# Nanobody Substitutions at a Helical Carrier-Domain Surface

The target is a carrier domain-containing protein from Eubacteriales, a member of a family of small helical domains that shuttle tethered intermediates between enzymes. The binder is a nanobody of 119 residues, numbered sequentially along its chain.

Target sequence: MTVSNKSIEDKLDRVFTEKFGCSADKVEMMREHRFLSSEIGFSAANLLELFIEVEKEFGIIFSKDEILSTQFDDYTELVEGINKKLGGE

Starting nanobody sequence: QVKLEESGGGLVQAGRSLRLSCAASEHTSSILFLGWFRQAPGKERESVAVIDTDTGSTSYADSVKGRFTISRDNAKKTLYLQMNSLKPEDTAVYYCAALIRDGSLSISWGQGTQVTVSS

Computed backbone of the complex, before any changes:
């Protein structure tokens, strides 16, 4: 079963709006800016909380290396990472 | 469940040193990393120093490199933050944190200890 990136994006956007209180405008900006950038302004604590909420939302597991790296400080990379863990293409 | 309790905070003159301690209520191999975070008034909680519990590798915020040292006493299950050459901008509530994988990923936070650096 292939899960579309659109479906993943819709769920991820709700995590940002519902769990992190992000405005719709801020969530749209995340497509163009890294989470830790000054434009988005996530703290390191926010990024750790993001990993926790994404694991819950999608039922997936991140490795320690993935959590401690900058690999998923990017919206597009995070969506693709979620897709791979769900067994999609 | 890991419970964390910070101590060692207080008021200190700029240029002086302070050592923070964080006692863990139990030991578990499920801890991925331990760290110190801080939150100044009106600011977001930021990472200060992190130690990987498997490798012992450390990482520091640029603002504290060369001044702060994170260390761990495995026998006492205690995490330390040695803070040298303190500056007024180091004033914050300091939190000990553990990132835990016990099936699910979670964070355990201490209640925080206040550090105030007078000019």
């Amino acid at each position: 079963m292939t899960v579309s990136n659109k479906s993943i994006e819709d769920k991820l956007d709700r995590v940002f709006t519902e769990k992190f209180g992000c405005s719709a405008d801020k969530v749209e900006m995340m497509r163009e800016h890294r989470f830790l950038s000054s434009e988005i302004g996530f703290s390191a604590a926010n990024l750790l909380e993001l990993f926790i909420e994404v694991e819950k939302e999608f039922g997936i597991i991140f490795s320690k290396d993935e959590i401690l790296s900058t690999q998923f400080d990017d919206y597009t990379e995070l969506v693709e990472g979620i897709n791979k863990k769900l067994g999609g293409e | 469940q890991v419970k964390l309790e910070e101590s060692g905070g207080g008021l200190v003159q700029a240029g002086r040193s302070l050592r923070l301690s964080c006692a863990a209520s139990e030991h578990t191999s499920s801890i991925l990393f331990l760290g110190w975070f801080r939150q100044a008034p009106g600011k977001e909680r930021e990472s200060v120093a992190v130690i990987d519990t498997d490798t012992g590798s450390t990482s520091y915020a640029d603002s504290v490199k060369g001044r702060f040292t994170i260390s761990r006493d495995n026998a006492k299950k205690t995490l330390y933050l040695q803070m040298n050459s303190l500056k007024p901008e180091d004033t914050a509530v300091y939190y000990c944190a553990a990132l835990i994988r016990d099936g699910s990923l979670s964070i355990s936070w201490g209640q925080g200890t206040q550090v105030t650096v007078s000019s």

The site poses a mixed chemical problem. Target helices present a greasy surface built from L48, F51, I52, I67 and L68, with small alanines (A44, A45) at one side. Charge interrupts it: K64 is basic and E55 is acidic, and the loop residues S43, I61 and F62 lie close by. A binder has to bury nonpolar surface while giving each charge a partner.

In the starting model, the nanobody's L105 packs against F51, I52, E55 and I67 of the target, while its I107 covers L48 and I52. Its D52 and D54 both form salt bridges with K64, and its R101 pairs with E55. Structures and outcomes alike are computed predictions that no measurement has confirmed, so whether any of these designs really binds is unknown. Each variant below is compared with the parent sequence, meaning the best design up to that point.

## D to E at position 54, with L to S at position 105

Two binder loops change together. In CDR2, D54 forms a salt bridge with target K64; in CDR3, L105 packs on F51, I52, E55 and I67. With both mutations, the predicted association with the target seems to deteriorate greatly, and the parent sequence is retained. The model no longer settles on a dependable arrangement, so no new contacts can be read. Serine is small and polar where leucine filled a greasy site, which may contribute, but the pair does not show which mutation matters.

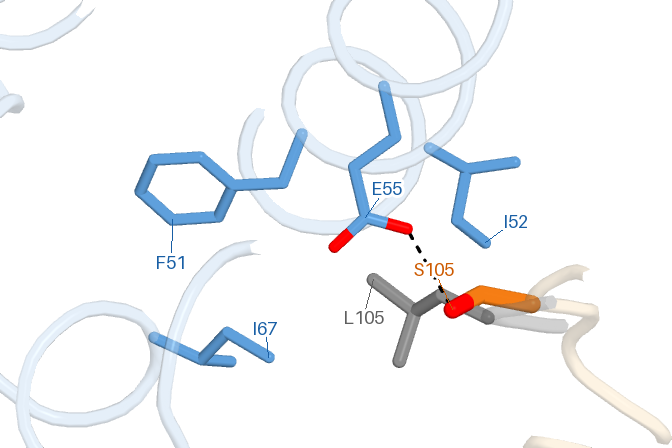
Close-up of L to S at position 105, with the old side chain in gray, the new one in orange and target residues F51, I52, E55 and I67 in blue. Each close-up shows one of several predicted models, with close polar atoms joined by dashes; the text follows the consensus of the predictions, so the two can differ.

## I to Y at position 107

I107, in CDR3, packs on target residues L48 and I52. Taken alone, the I to Y variant is predicted to bind the target much less tightly than the parent sequence, which stays in place. The modelled placement of Y107 is too uncertain to assign contacts. Tyrosine is larger than isoleucine and carries a polar hydroxyl, so it may simply fit this nonpolar contact poorly.

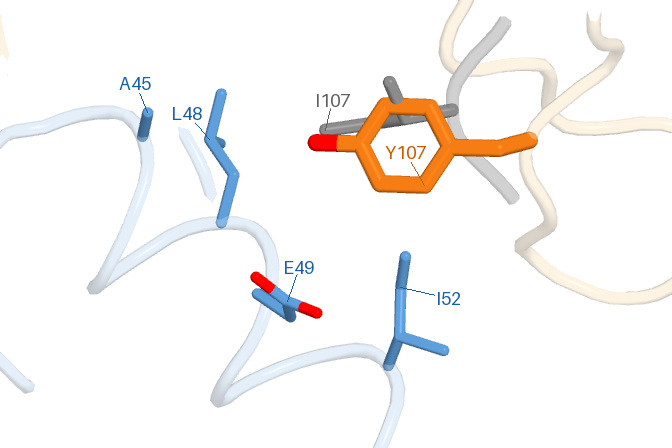
Close-up of I to Y at position 107, with target residues A45, L48, E49 and I52.

## L to A at position 105

This variant changes only L105, the CDR3 residue that touches F51, I52, E55 and I67 of the target. Set against the parent sequence, it is predicted to underperform by a wide margin and is not carried forward. The model offers no trustworthy view of A105 at the interface. Alanine remains nonpolar but is much smaller, so the likely problem is lost bulk.

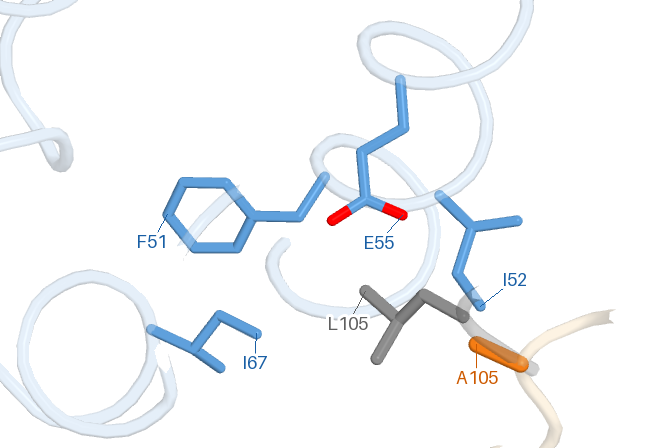
Close-up of L to A at position 105, with target residues F51, I52, E55 and I67.

## L to W at position 32

L32 sits in CDR1 and packs on target K64. The L to W mutant should, by prediction, bind the target more avidly than the parent sequence, and it becomes the new parent. W32 now reaches S63, K64 and I67, and its backbone hydrogen-bonds to K64. Nearby, F33 gains contact with K64, while F37 loses its contact with L48. The broad aromatic side chain probably helps by covering more of the target surface.

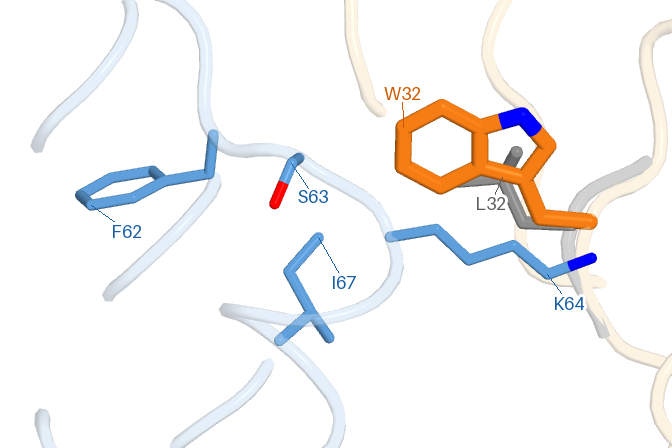
Close-up of L to W at position 32, with target residues F62, S63, K64 and I67.

## F to W at position 33, with L to V at position 105

F33, in CDR1, packs on target K64 and L68, and L105 holds its CDR3 contacts with F51, I52, E55 and I67. The paired change appears strongly detrimental to predicted binding, so the parent sequence stands. Neither new side chain has a reliably modelled position. Valine is shorter than leucine and tryptophan larger than phenylalanine; either change could upset the fit, and this variant cannot separate them.

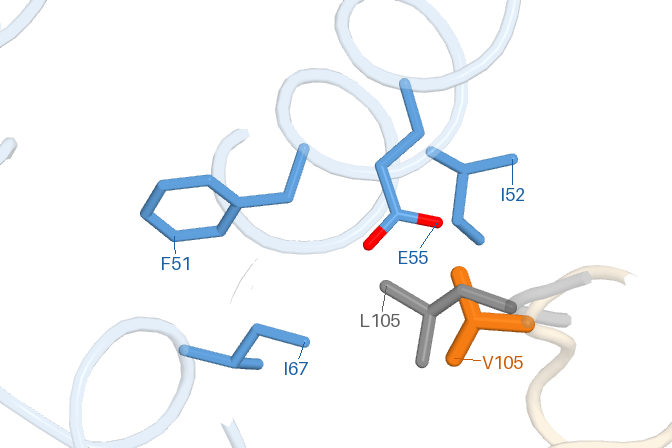
Close-up of L to V at position 105, with target residues F51, I52, E55 and I67.

## F to Q at position 33

Here F33 changes alone, from an aromatic residue packed on target K64 and L68 to a polar, uncharged one. Put simply, the mutation is predicted to make this binder stick to the target more tightly, and it is carried forward. Yet Q33 only grazes L68, and neighboring W32 gives up its contact with I67. The visible contacts shrink, so they do not explain the predicted gain.

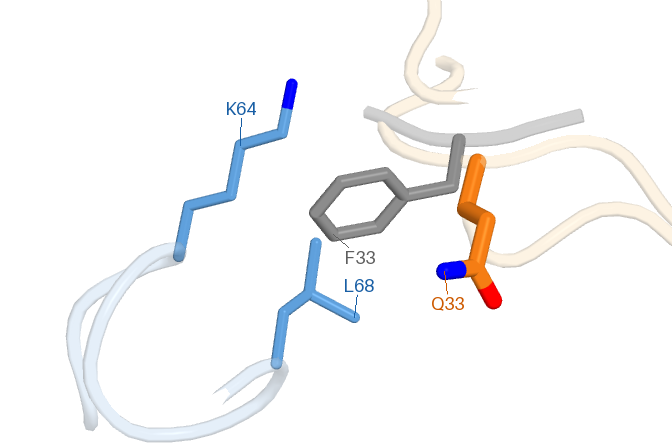
Close-up of F to Q at position 33, with target residues K64 and L68.

## G to S at position 103

G103 lies in CDR3 and makes only slight contact with target I61. With serine in its place, the predicted association with the target seems to hold at about the same level, and the parent sequence is kept. S103 has no lasting contact with the target. A small change at a position that contributes so little contact would be expected to matter little.

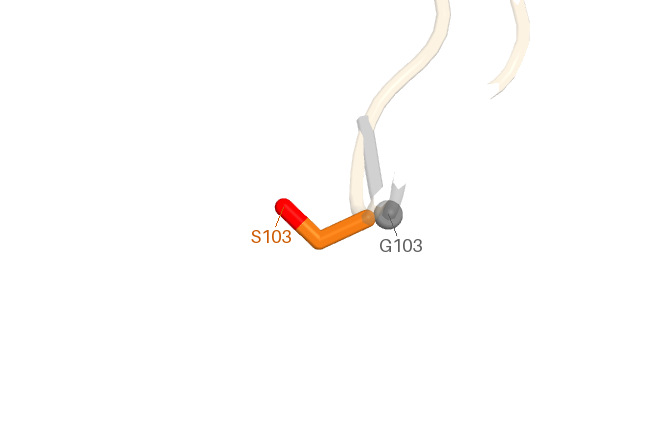
Close-up of G to S at position 103, where no target residue is close enough to be drawn.

## W to Y at position 32, with I to L at position 107

W32 packs on target S63 and K64, and its backbone hydrogen-bonds to K64. I107 packs on L48 and I52. Taken together, the two mutations may well let the nanobody bind the target more tightly than the parent sequence, according to the prediction, and both are carried forward. Y32 keeps the backbone hydrogen bond and packs on K64 and I67. L107 keeps L48 but not I52, and F37 loses A45. Both replacements preserve the broad character of the originals, one aromatic and one aliphatic, but the gain cannot be assigned to either.

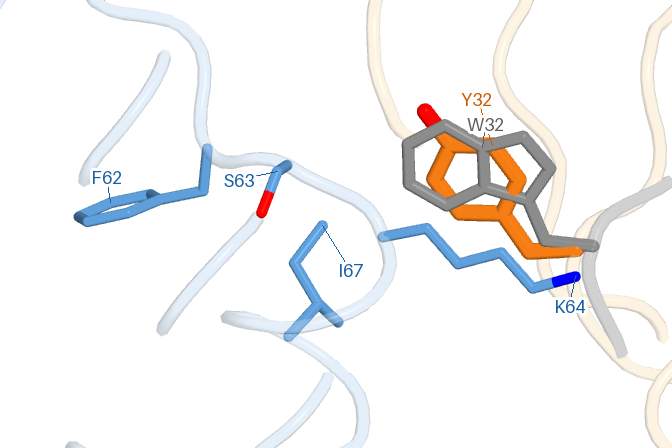
Close-up of W to Y at position 32, with target residues F62, S63, K64 and I67.

## R to K at position 101, with L to Y at position 105

R101 forms a salt bridge with target E55, and its side chain hydrogen-bonds to the backbone of F62. L105 still packs on F51, I52, E55 and I67. Against the parent sequence, this substitution pair is predicted to underperform heavily, and it is set aside. No firm interface emerges for K101 or Y105. Lysine keeps the positive charge, whereas tyrosine adds size and a polar group at a greasy contact, but the shares of the two mutations remain unresolved.

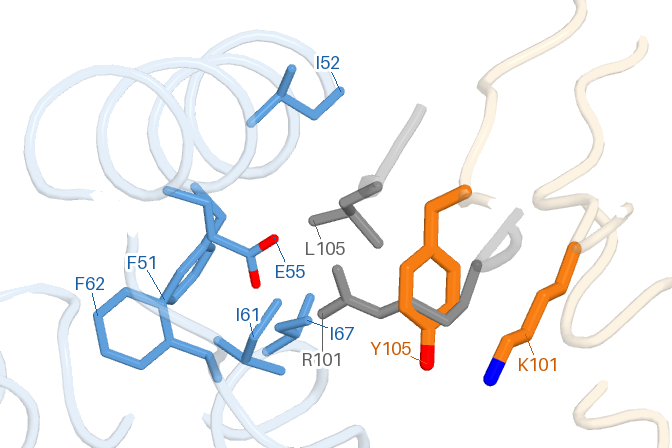
Close-up of L to Y at position 105 and R to K at position 101, laid onto the earlier design's pose, with target residues F51, I52, E55, I61, F62 and I67.

## L to Y at position 99

L99, in CDR3, packs on target L48 in the parent model. The L to Y mutant should bind the target far less avidly than the parent sequence, as predicted, and goes no further. The contacts of Y99 cannot be stated with confidence. A larger side chain with a polar hydroxyl may be poorly accommodated where leucine meets leucine.

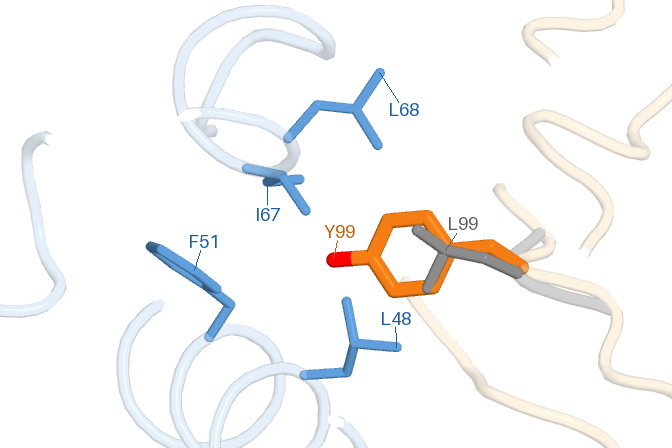
Close-up of L to Y at position 99, with target residues L48, F51, I67 and L68.

## L to Y at position 105

This variant isolates one half of the earlier pair, replacing L105 and its packing on F51, I52, E55 and I67 while leaving R101 intact. The mutation appears severely detrimental to predicted binding, and the parent sequence remains. Again the model gives Y105 no secure place. The change at 105 is therefore enough for a large predicted loss by itself, probably because tyrosine's size and polarity suit the site poorly. The effect of K at position 101 stays unknown.

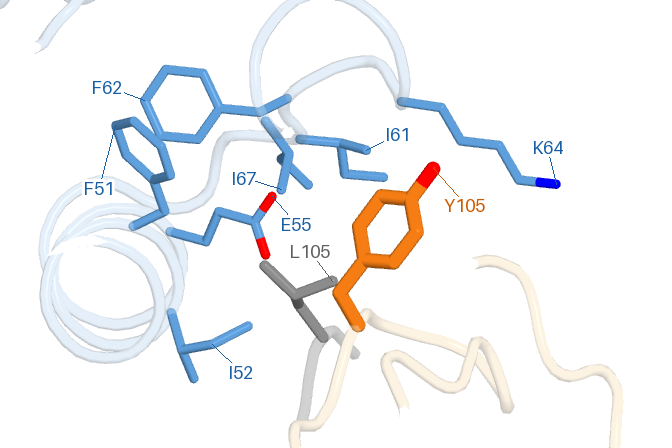
Close-up of L to Y at position 105, with target residues F51, I52, E55, I61, F62, K64 and I67.

## D to E at position 52

D52, in CDR2, forms a salt bridge with target K64. Put simply, glutamate here is predicted to make this binder stick to the target less tightly, a clear loss though not among the largest, and the parent sequence is kept. E52 packs on L68 instead and no longer pairs with K64. The charge is unchanged but the side chain is longer, so the lost salt bridge is a plausible cause.

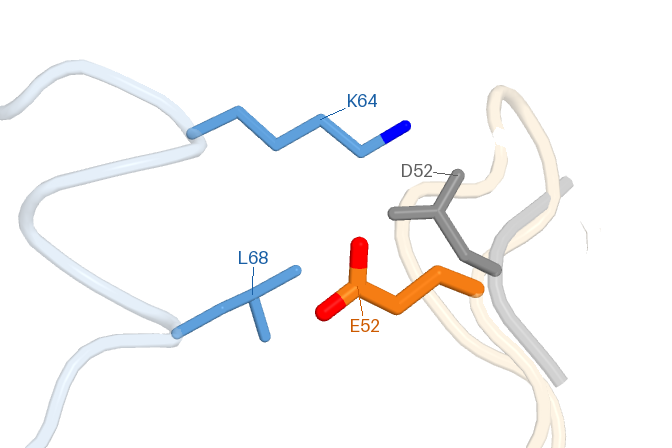
Close-up of D to E at position 52, with target residues K64 and L68.

## Y to F at position 32, with Q to Y at position 33

Both mutations fall in CDR1. Y32 packs on target K64 and I67 and hydrogen-bonds to K64 through its backbone; Q33 touches L68 only lightly. With the pair in place, the predicted association with the target seems to deteriorate sharply, and the parent sequence stays. F32 nonetheless keeps every listed contact of Y32, Y33 packs more fully on L68, and F37 gains A44. These contacts do not account for the loss.

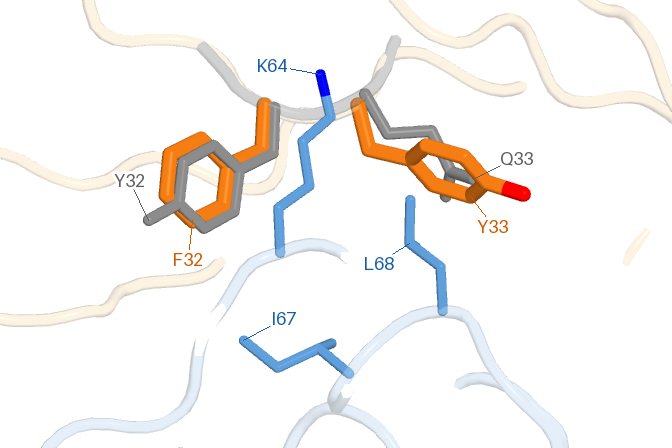
Close-up of Y to F at position 32 and Q to Y at position 33, with target residues K64, I67 and L68.

## Q to Y at position 33

Only Q33 changes here, with its light touch on target L68. Taken alone, the Q to Y variant may well bind the target much less tightly than the parent sequence, by prediction, and it is not adopted. Y33 packs on both L48 and L68, and F37 gains A45. The mutation thus suffices for a large predicted loss even as contacts increase, so the cause lies outside what they show. Whether F at position 32 does any harm remains open.

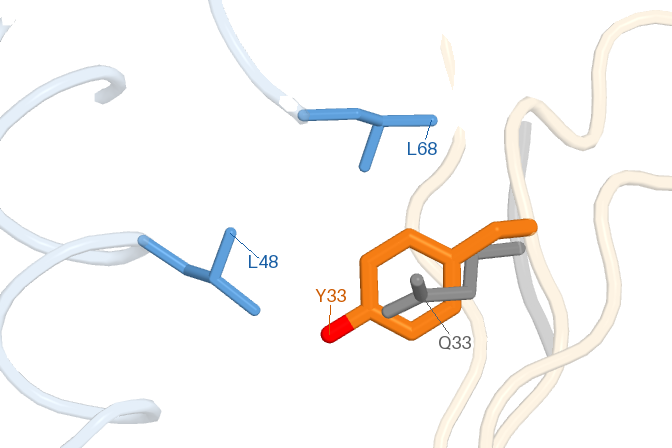
Close-up of Q to Y at position 33, with target residues L48 and L68.

## L to K at position 105

L105 again gives way, this time to a charged residue, at the contact with target F51, I52, E55 and I67. Measured against the parent sequence, the variant is predicted to fall far short, and the parent is retained. The model does not define where K105 rests. E55 might have offered lysine a partner, but placing a positive charge among F51, I52 and I67 is probably costly.

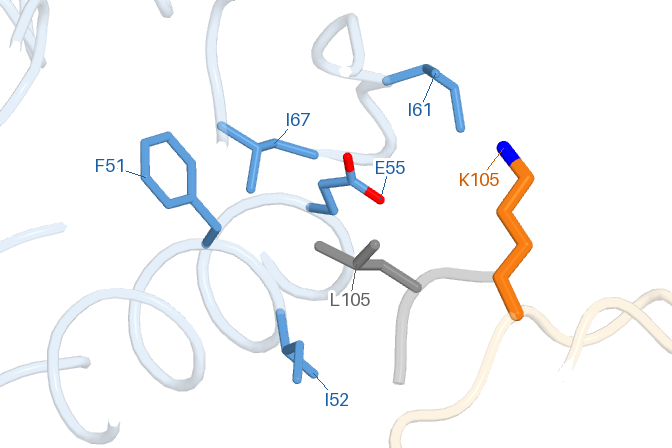
Close-up of L to K at position 105, laid onto the earlier design's pose, with target residues F51, I52, E55, I61 and I67.

## D to I at position 54

D54, in CDR2, forms a salt bridge with target K64. The D to I mutant should bind the target far less avidly than the parent sequence, on prediction, and is dropped. I54 only brushes K64, although Q33 now packs on L68 and F37 on A45. Isoleucine has no charge to offer a lysine, so loss of the salt bridge likely outweighs those added contacts.

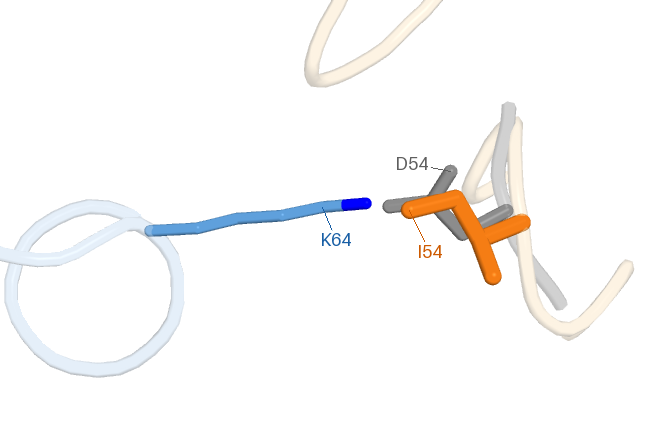
Close-up of D to I at position 54, with target residue K64.

## R to P at position 101

R101 reaches two target features from CDR3: a salt bridge to E55 and a side-chain hydrogen bond to the backbone of F62. Proline in its place appears profoundly detrimental to predicted binding, and the parent sequence is unchanged. P101 has no clearly resolved position. Proline has neither the positive charge nor the hydrogen-bonding side chain of arginine, which probably explains much of the loss.

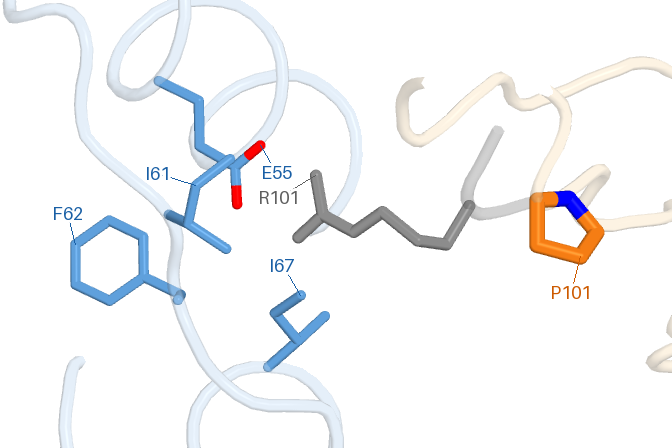
Close-up of R to P at position 101, laid onto the earlier design's pose, with target residues E55, I61, F62 and I67.

## The final design

The overall best design is the one that arises from the paired change at positions 32 and 107. It differs from the start by Y at position 32, Q at 33 and L at 107, and it is predicted to bind far better than the starting nanobody.

Final nanobody sequence: QVKLEESGGGLVQAGRSLRLSCAASEHTSSIYQLGWFRQAPGKERESVAVIDTDTGSTSYADSVKGRFTISRDNAKKTLYLQMNSLKPEDTAVYYCAALIRDGSLSLSWGQGTQVTVSS

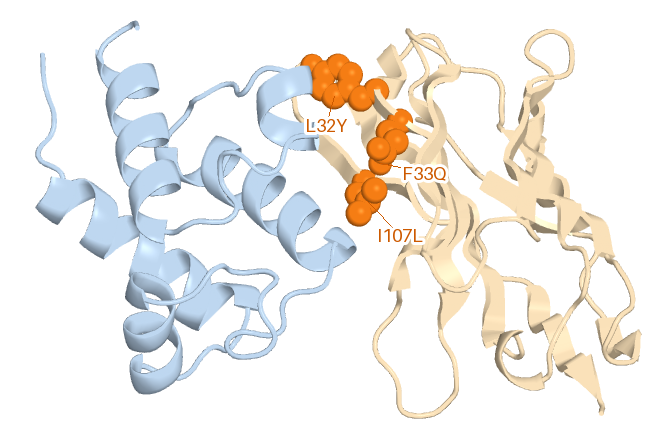
The whole final complex, with the target in pale blue, the binder in pale orange and the side chains that differ from the start as orange spheres.

## What this target wants from a binder

The predictions favor a nonpolar CDR3 core. Position 105 wants leucine against F51, I52, E55 and I67: alanine, tyrosine and lysine each bring a large predicted loss alone, and serine and valine do so in pairs. Leucine is also preferred to tyrosine at 99. At 107, isoleucine and leucine both appear in favored designs, while tyrosine is disfavored.

Around that core, charge needs matching. Aspartates at 52 and 54 pair with K64; lengthening the first or making the second nonpolar is predicted to weaken binding. Arginine at 101 serves E55 and the backbone of F62, and proline is a poor substitute. Lysine there was tried only alongside a harmful change, so it remains untested in its own right.

In CDR1, position 32 favors a large aromatic over leucine, though tyrosine's advantage over tryptophan is not isolated from the change at 107. Position 33 favors glutamine over phenylalanine and tyrosine, for reasons the contacts do not reveal. Position 103 tolerates serine. The broader lesson is to keep the greasy core well filled, keep the charges paired, and not assume that more contact means better predicted binding.